# Designing a minibinder for a DUF5666 domain protein

The surface this binder covers is a patch of strands and an adjoining loop, where exposed isoleucines sit among positively charged side chains. It belongs to a DUF5666 domain-containing protein from Verrucomicrobiales. All structures and changes in binding here come from computation, not measurement.

Target: MNVYIAIISLTIVSSNTVFSAVPPMSPKELKESSDFVITGKVIGVSSKISKSKVEKSIGIHRDKIFKIVIKVKSVSKGEAIKVGQQITIGAWQASVRIPPIPGPQGNYPIPNKGDFVKAYLHKKSENNYTLLHPNGFKINNK

Starting binder: SKMMTRILEAIDLILAAIFVTLMIIFLRLYKKTGKEKYKRLFDRSERLKKESEKLFEDIPPPDEDQ

Here is the predicted structure of the unmutated complex.
Amino acid sequence: MNVYIAIISLTIVSSNTVFSAVPPMSPKELKESSDFVITGKVIGVSSKISKSKVEKSIGIHRDKIFKIVIKVKSVSKGEAIKVGQQITIGAWQASVRIPPIPGPQGNYPIPNKGDFVKAYLHKKSENNYTLLHPNGFKINNK
Amino acid sequence: SKMMTRILEAIDLILAAIFVTLMIIFLRLYKKTGKEKYKRLFDRSERLKKESEKLFEDIPPPDEDQ
């Protein structure tokens, strides 16, 4: 078998939505599982490709790590976040998985700058929060 | 710069693919022949993969500019 065909085949398989490992949570489940529920406007999105935590030596594992800055418009759950506050939300998506592994593909959707969102969060540290996996953002532009 | 970051990310993936391909080739040769030189070449390729990955983790990523 041609090495190029084998590499291409593995890459194509890894981008398939059939392999969603974690089903989306319902709005009730999101609210119950989160420490905070907020709405706000996305004022910044940045990302970086990083090596995943991988124990295996044979393979390529990369994640896209997002930092999403939101100016809070409302707080539905949680007492430590205030309206007008700017918070940073960490999120991630798989970028490369070779060989493909069924499992979490990260957070979907990821908003763009200017979007209005509802977000379901865990507190990581002061002013730094993590998004509930896998569907902790809901984009409300429509 | 965003262009430099994208170039470095591409180089990281290209090098990783090369070393993984070499690891697979040498592992298959070791299993077919039993010759220890192929196990040694596999181990060298694995070490180069780890060194390459460490190099690209030590370059200041955008998350470290804050």
């Amino acid at each position: 078998m041609n090495v190029y065909i084998a590499i291409i085949s593995l890459t194509i398989v890894s981008s398939n939505t059939v392999f969603s490992a974690v089903p989306p949570m319902s709005p009730k489940e999101l609210k119950e599982s989160s420490d905070f529920v907020i709405t706000g406007k996305v004022i910044g999105v940045s990302s970086k490709i990083s090596k995943s935590k991988v124990e295996k030596s044979i393979g390529i594992h990369r994640d896209k790590i997002f930092k999403i800055v939101i100016k809070v418009k409302s707080v539905s759950k949680g007492e430590a976040i205030k309206v007008g506050q700017q918070i940073t939300i960490g999120a991630w998506q798989a970028s490369v998985r070779i060989p493909p592994i069924p499992g979490p593909q990260g957070n979907y959707p990821i908003p763009n700058k200017g979007d209005f969102v509802k977000a379901y969060l865990h507190k990581k540290s002061e002013n730094n929060y993590t998004l509930l996996h896998p569907n902790g953002f809901k984009i409300n532009n429509k | 710069s965003k262009m430099m970051t994208r170039i470095l990310e591409a180089i990281d993936l290209i090098l990783a693919a090369i070393f993984v391909t070499l690891m697979i080739i040498f592992l298959r040769l070791y299993k077919k022949t039993g010759k220890e030189k192929y196990k040694r070449l596999f181990d060298r390729s694995e070490r180069l993969k780890k060194e390459s990955e460490k190099l690209f983790e030590d370059i200041p990523p955008p998350d470290e500019d804050q």

The 66-residue binder has two helices and a tail. Each mutant is made from, and compared with, the template, meaning the best design so far. Residues belong to the binder unless labelled as the target's.

## Mutant 1

Q: Are D to T at position 12 and A to S at position 16 a help or a hindrance?

A: A large predicted hindrance. In the template's first helix, D12 forms a salt bridge with target R62, and A16 rests on target I60. The mutant cannot be placed reliably, and either swap could be responsible.

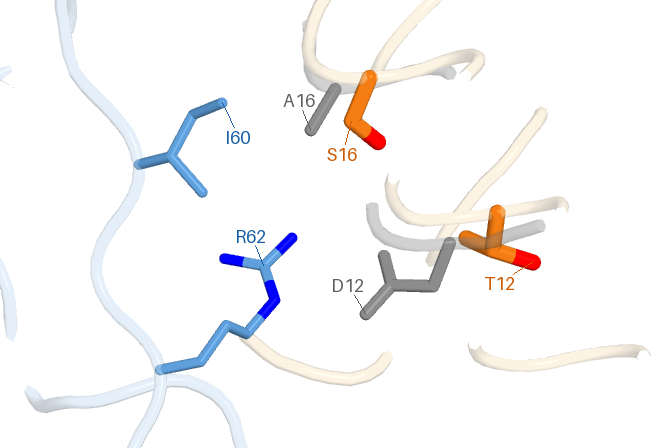
D to T at position 12 and A to S at position 16, overlaid on the template's pose, with old side chains gray, new ones orange, and target I60 and R62 blue. Each close-up shows one of several predicted models, with close polar atoms joined by dashes; the text counts only contacts that most of the models share.

## Mutant 2

Q: In which direction does P to F at position 61 push binding?

A: Sharply upward, in the prediction. This tail proline has no lasting contact, whereas phenylalanine lies against target S46, S47, K48, I65, F66 and K67, probably burying strand surface under its ring. The binder shifts: R6 and the I59 backbone gain hydrogen bonds to target S47 and K48, respectively. This becomes the template.

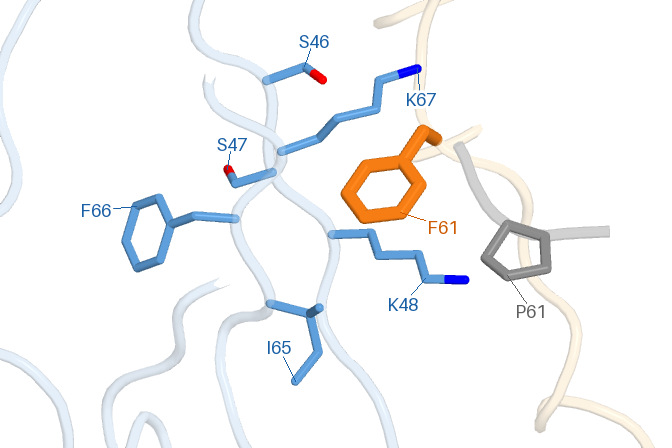
P to F at position 61, overlaid on the new pose, beside target S46–K48 and I65–K67.

## Mutant 3

Q: Are E to Q at position 9 and A to L at position 16 likely to strengthen binding?

A: No, they probably weaken it greatly. E9 normally touches target K48 and hydrogen-bonds to the backbone of target I49. No dependable pose emerges, perhaps through lost charge, crowding at target I60, or both.

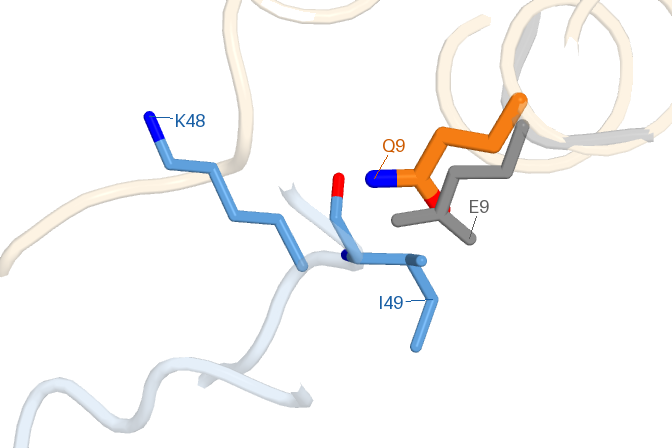
E to Q at position 9, overlaid near target K48 and I49.

## Mutant 4

Q: What is your verdict on A to Y at position 16 with Q to E at position 66?

A: A large hindrance, as modelled. Tyrosine reaches target G59, I60 and R62, but V20 loses target I60, while M23 and F42 lose target I58. The ring may prop the helices away. Position 66 gives up only a glancing contact.

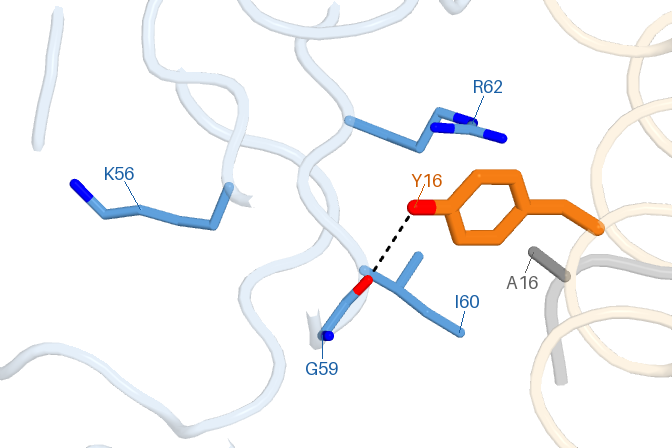
A to Y at position 16, beside target G59, I60 and R62.

## Mutant 5

Q: Which way does E to P at position 64 move binding?

A: Nowhere much, by prediction. E64 grazes target G44, V45 and S46. Proline settles on target S46, which also gains a hydrogen bond from the P62 backbone. These contacts bring no clear benefit, and the template stays.

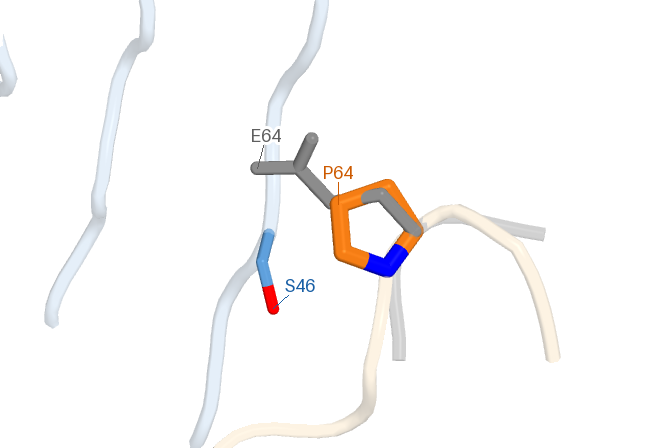
E to P at position 64, overlaid near target S46.

## Mutant 6

Q: Should D to S at position 12 with A to N at position 17 strengthen binding?

A: No, predicted binding falls steeply, with no trustworthy pose. Serine cannot form the salt bridge to target R62, and asparagine adds polarity where A17 brushes target I60. Either could matter.

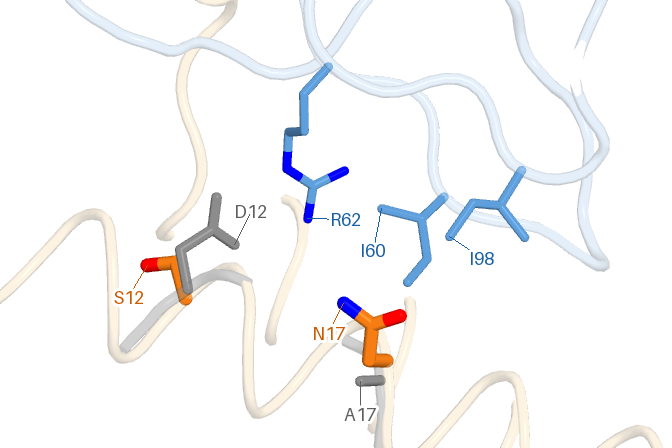
D to S at position 12 and A to N at position 17, overlaid near target I60, R62 and I98.

## Mutant 7

Q: Do A to I at position 16 and A to V at position 17 help or hinder?

A: They hinder predicted binding. Both larger side chains meet target I60, but M23, K49 and E53 lose contacts with target I58, G59 and R62, respectively. Extra bulk here seems to disturb the fit elsewhere.

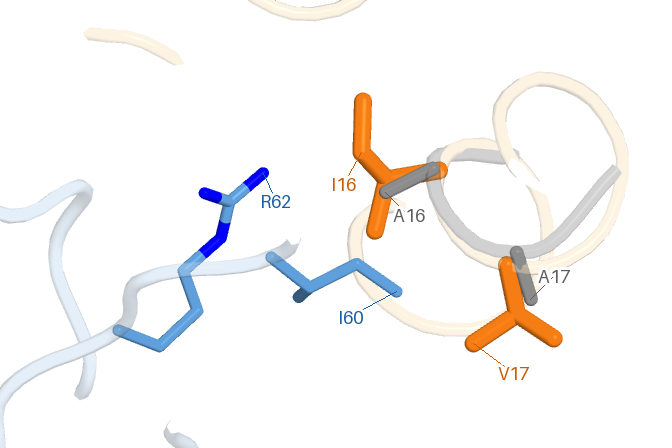
A to I at position 16 and A to V at position 17, beside target I60 and R62.

## Mutant 8

Q: Where do D to Y at position 12 and F to Q at position 61 push binding?

A: Far downward, as computed, leaving no convincing pose. The pair removes both the charge facing target R62 and the ring covering the target's strands, so their costs cannot be separated.

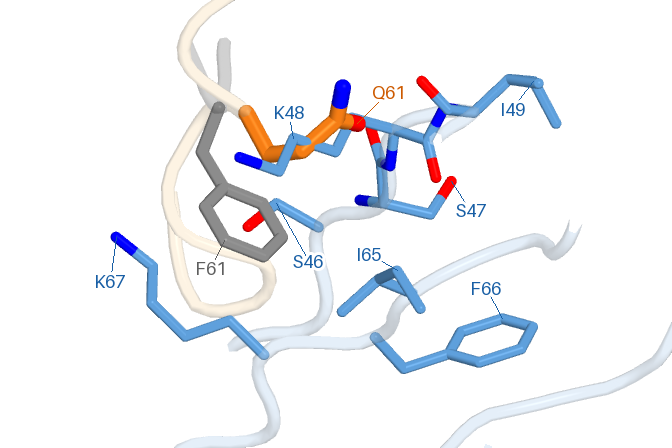
F to Q at position 61, overlaid near target S46–I49 and I65–K67.

## Mutant 9

Q: Is E to K at position 9 likely to strengthen binding?

A: No, it probably weakens it severely. Glutamate sits against target K48 and I49, while the lysine mutant has no reliable placement. Repulsion from target K48 is a plausible cause.

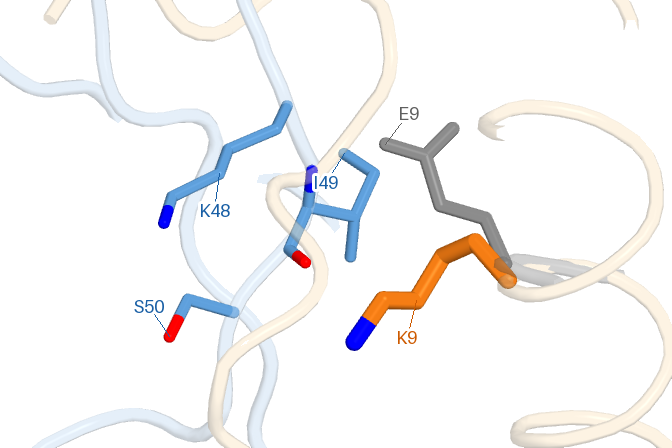
E to K at position 9, overlaid near target K48, I49 and S50.

## Mutant 10

Q: How would you judge A to L at position 16 with V to I at position 20?

A: A major predicted hindrance. A16 and V20 both rest on target I60, and enlarging them leaves the pose uncertain. Both stay hydrophobic, which points to shape as the problem.

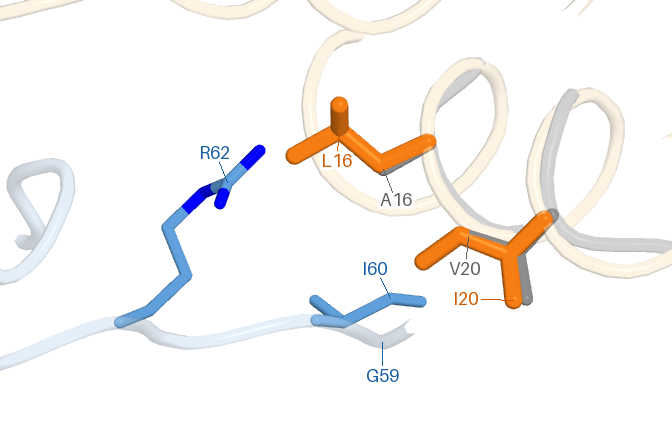
A to L at position 16 and V to I at position 20, overlaid near target G59, I60 and R62.

## Mutant 11

Q: In which direction does F to A at position 61 push binding?

A: Steeply downward, in the model. Alanine still touches target S47 and K48 but loses the ring's other partners, and R6 and E9 lose hydrogen bonds. This lone swap supports the ring's importance.

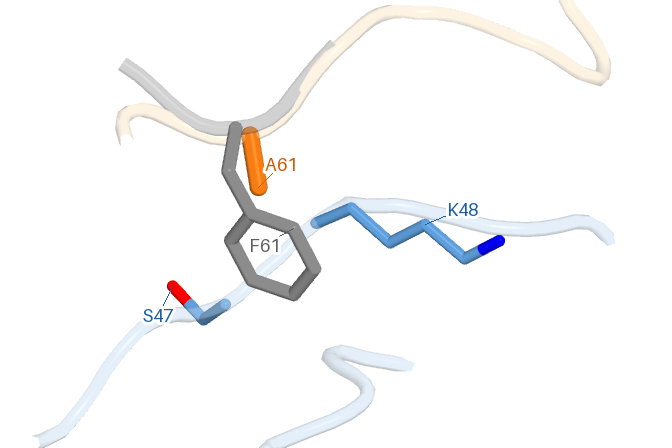
F to A at position 61, overlaid near target S47 and K48.

## Mutant 12

Q: Are I to E at position 59 and F to L at position 61 likely to improve binding?

A: No, it is expected to be much weaker. The binder shifts, position 59 loses its backbone hydrogen bond to target K48, and leucine only skims that residue. Leucine may be a poor substitute for a flat ring, though E59 could share the blame.

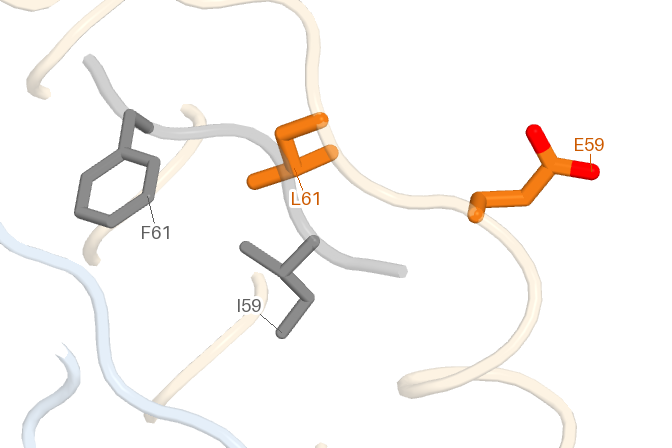
I to E at position 59 and F to L at position 61, overlaid on the new pose.

## Mutant 13

Q: Are S to V at position 52 and E to S at position 53 a help, a hindrance, or neither?

A: Neither, by prediction. In the second helix, position 52 has no stable target contact either way. S53 keeps touching target K51 but lacks glutamate's salt bridge to target R62; new contacts from M23, I24 and K49 may compensate. Neither swap is kept.

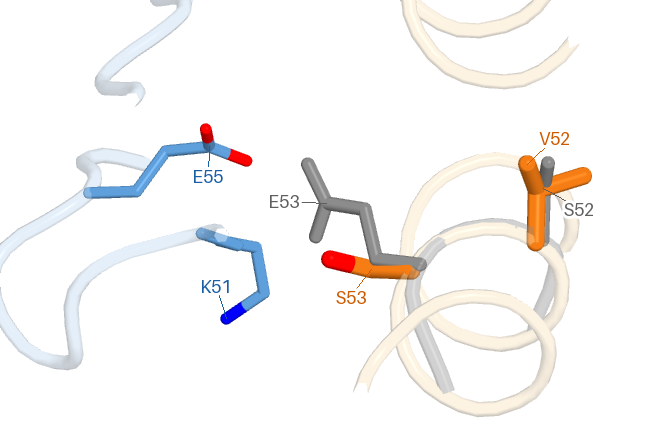
S to V at position 52 and E to S at position 53, overlaid near target K51 and E55.

## Mutant 14

Q: Which way do E to K at position 9 and E to D at position 64 move binding?

A: Far downward, as modelled, with no credible pose. E64 only grazes the target, and the charge reversal beside target K48 is enough for a large loss in mutant 9.

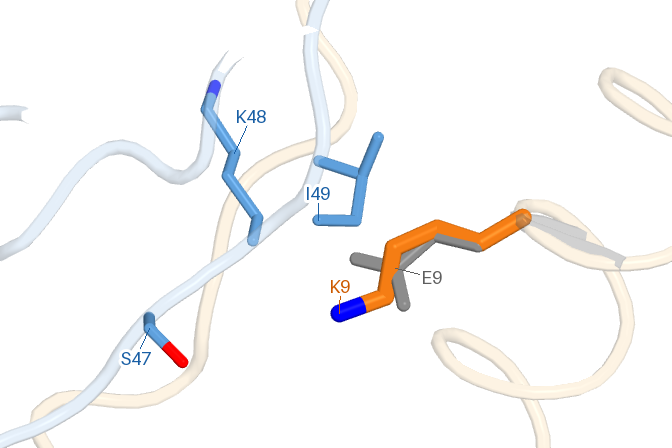
E to K at position 9, overlaid near target S47, K48 and I49.

## Mutant 15

Q: Should M to N at position 23 with E to G at position 64 strengthen binding?

A: No, they probably weaken it greatly, and the pose becomes uncertain. Asparagine may sacrifice methionine's hydrophobic contact with target I58, while glycine may loosen the tail.

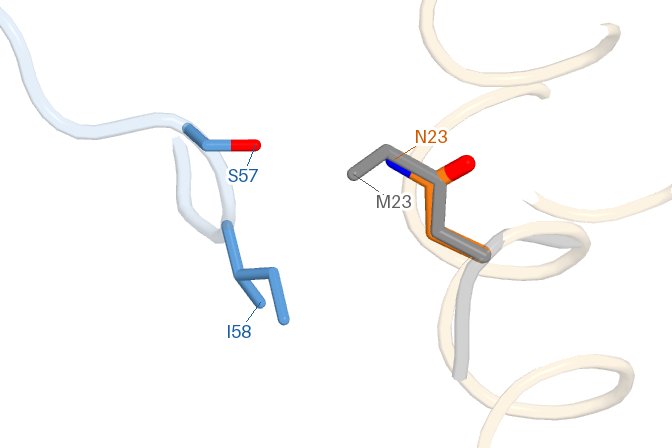
M to N at position 23, overlaid near target S57 and I58.

## Mutant 16

Q: What is your verdict on E to S at position 53 with P to V at position 62?

A: A predicted help. S53 again keeps target K51 and gives up target R62. Where P62 only brushes the target, V62 forms a backbone-to-backbone hydrogen bond with target S47, and E64 forms another with target V45. Valine has the backbone NH that proline lacks, which may let the tail pair like a strand, though neither swap is tested alone. Despite some lost contacts, including F61 with target F66, this becomes the template.

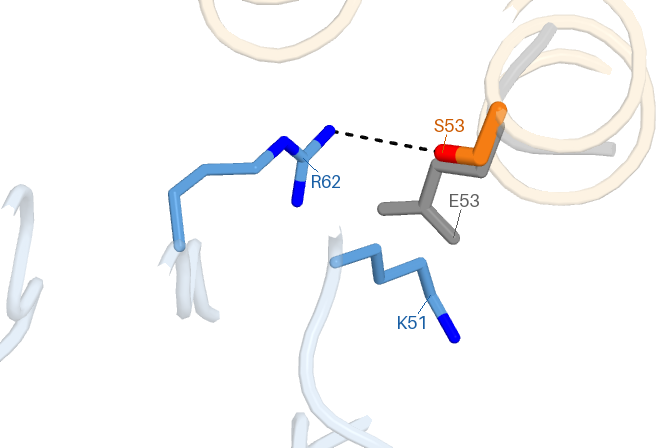
E to S at position 53, overlaid near target K51 and R62.

## Mutant 17

Q: Where do K to R at position 49 and D to N at position 65 push binding?

A: Downward, as computed. Arginine keeps lysine's salt bridge to target E55 and its hydrogen bonds to the backbone of target K56, S57 and G59. N65 adds a faint touch on target K113. These contacts do not explain the decline.

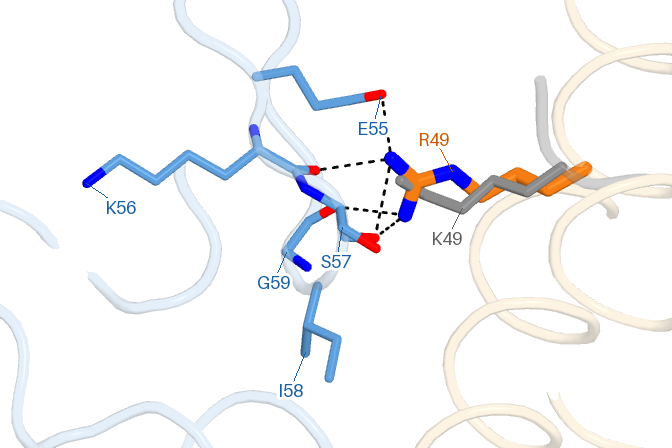
K to R at position 49, beside target E55–G59.

## Mutant 18

Q: Are E to K at position 36 and K to R at position 49 likely to strengthen binding?

A: No, they probably weaken it. Position 36 has no lasting target contact before or after, and arginine again preserves lysine's bonds. The shared swap suggests, without proving, that lysine suits this target loop better.

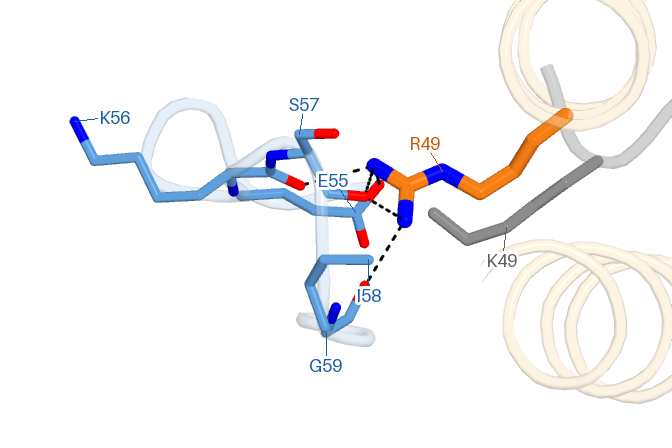
K to R at position 49, with target E55–G59.

## What this target wants

The best design is mutant 16: SKMMTRILEAIDLILAAIFVTLMIIFLRLYKKTGKEKYKRLFDRSERLKKESSKLFEDIPFVDEDQ

It carries E to S at position 53, P to F at position 61 and P to V at position 62, and is predicted to bind far better than the start.

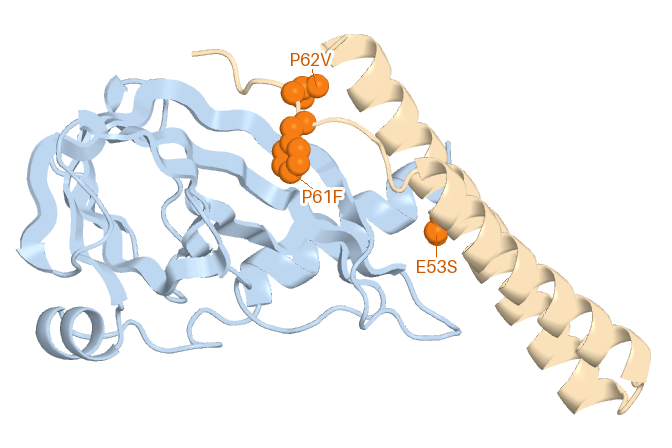
The final complex, with the target pale blue, the binder pale orange and side chains changed from the start as orange spheres.

The predictions favor a tail that lies along the target's strands, with aromatic F61 covering them and the backbones of V62 and E64 pairing with target S47 and V45. On the first helix, they favor acidic E9 beside target I49 and, less certainly, D12 opposite target R62 and a small A16 against target I60. Hydrophobic V20, M23, I24 and F42 cover target I58 and I60, while K49 bonds to that same loop. Position 53 needs no charge.

The clearest things to avoid are lysine at position 9 and losing the ring at 61. Paired swaps also argue against bulk at 16, losing the acid at 12, a polar residue at 23 and arginine at 49.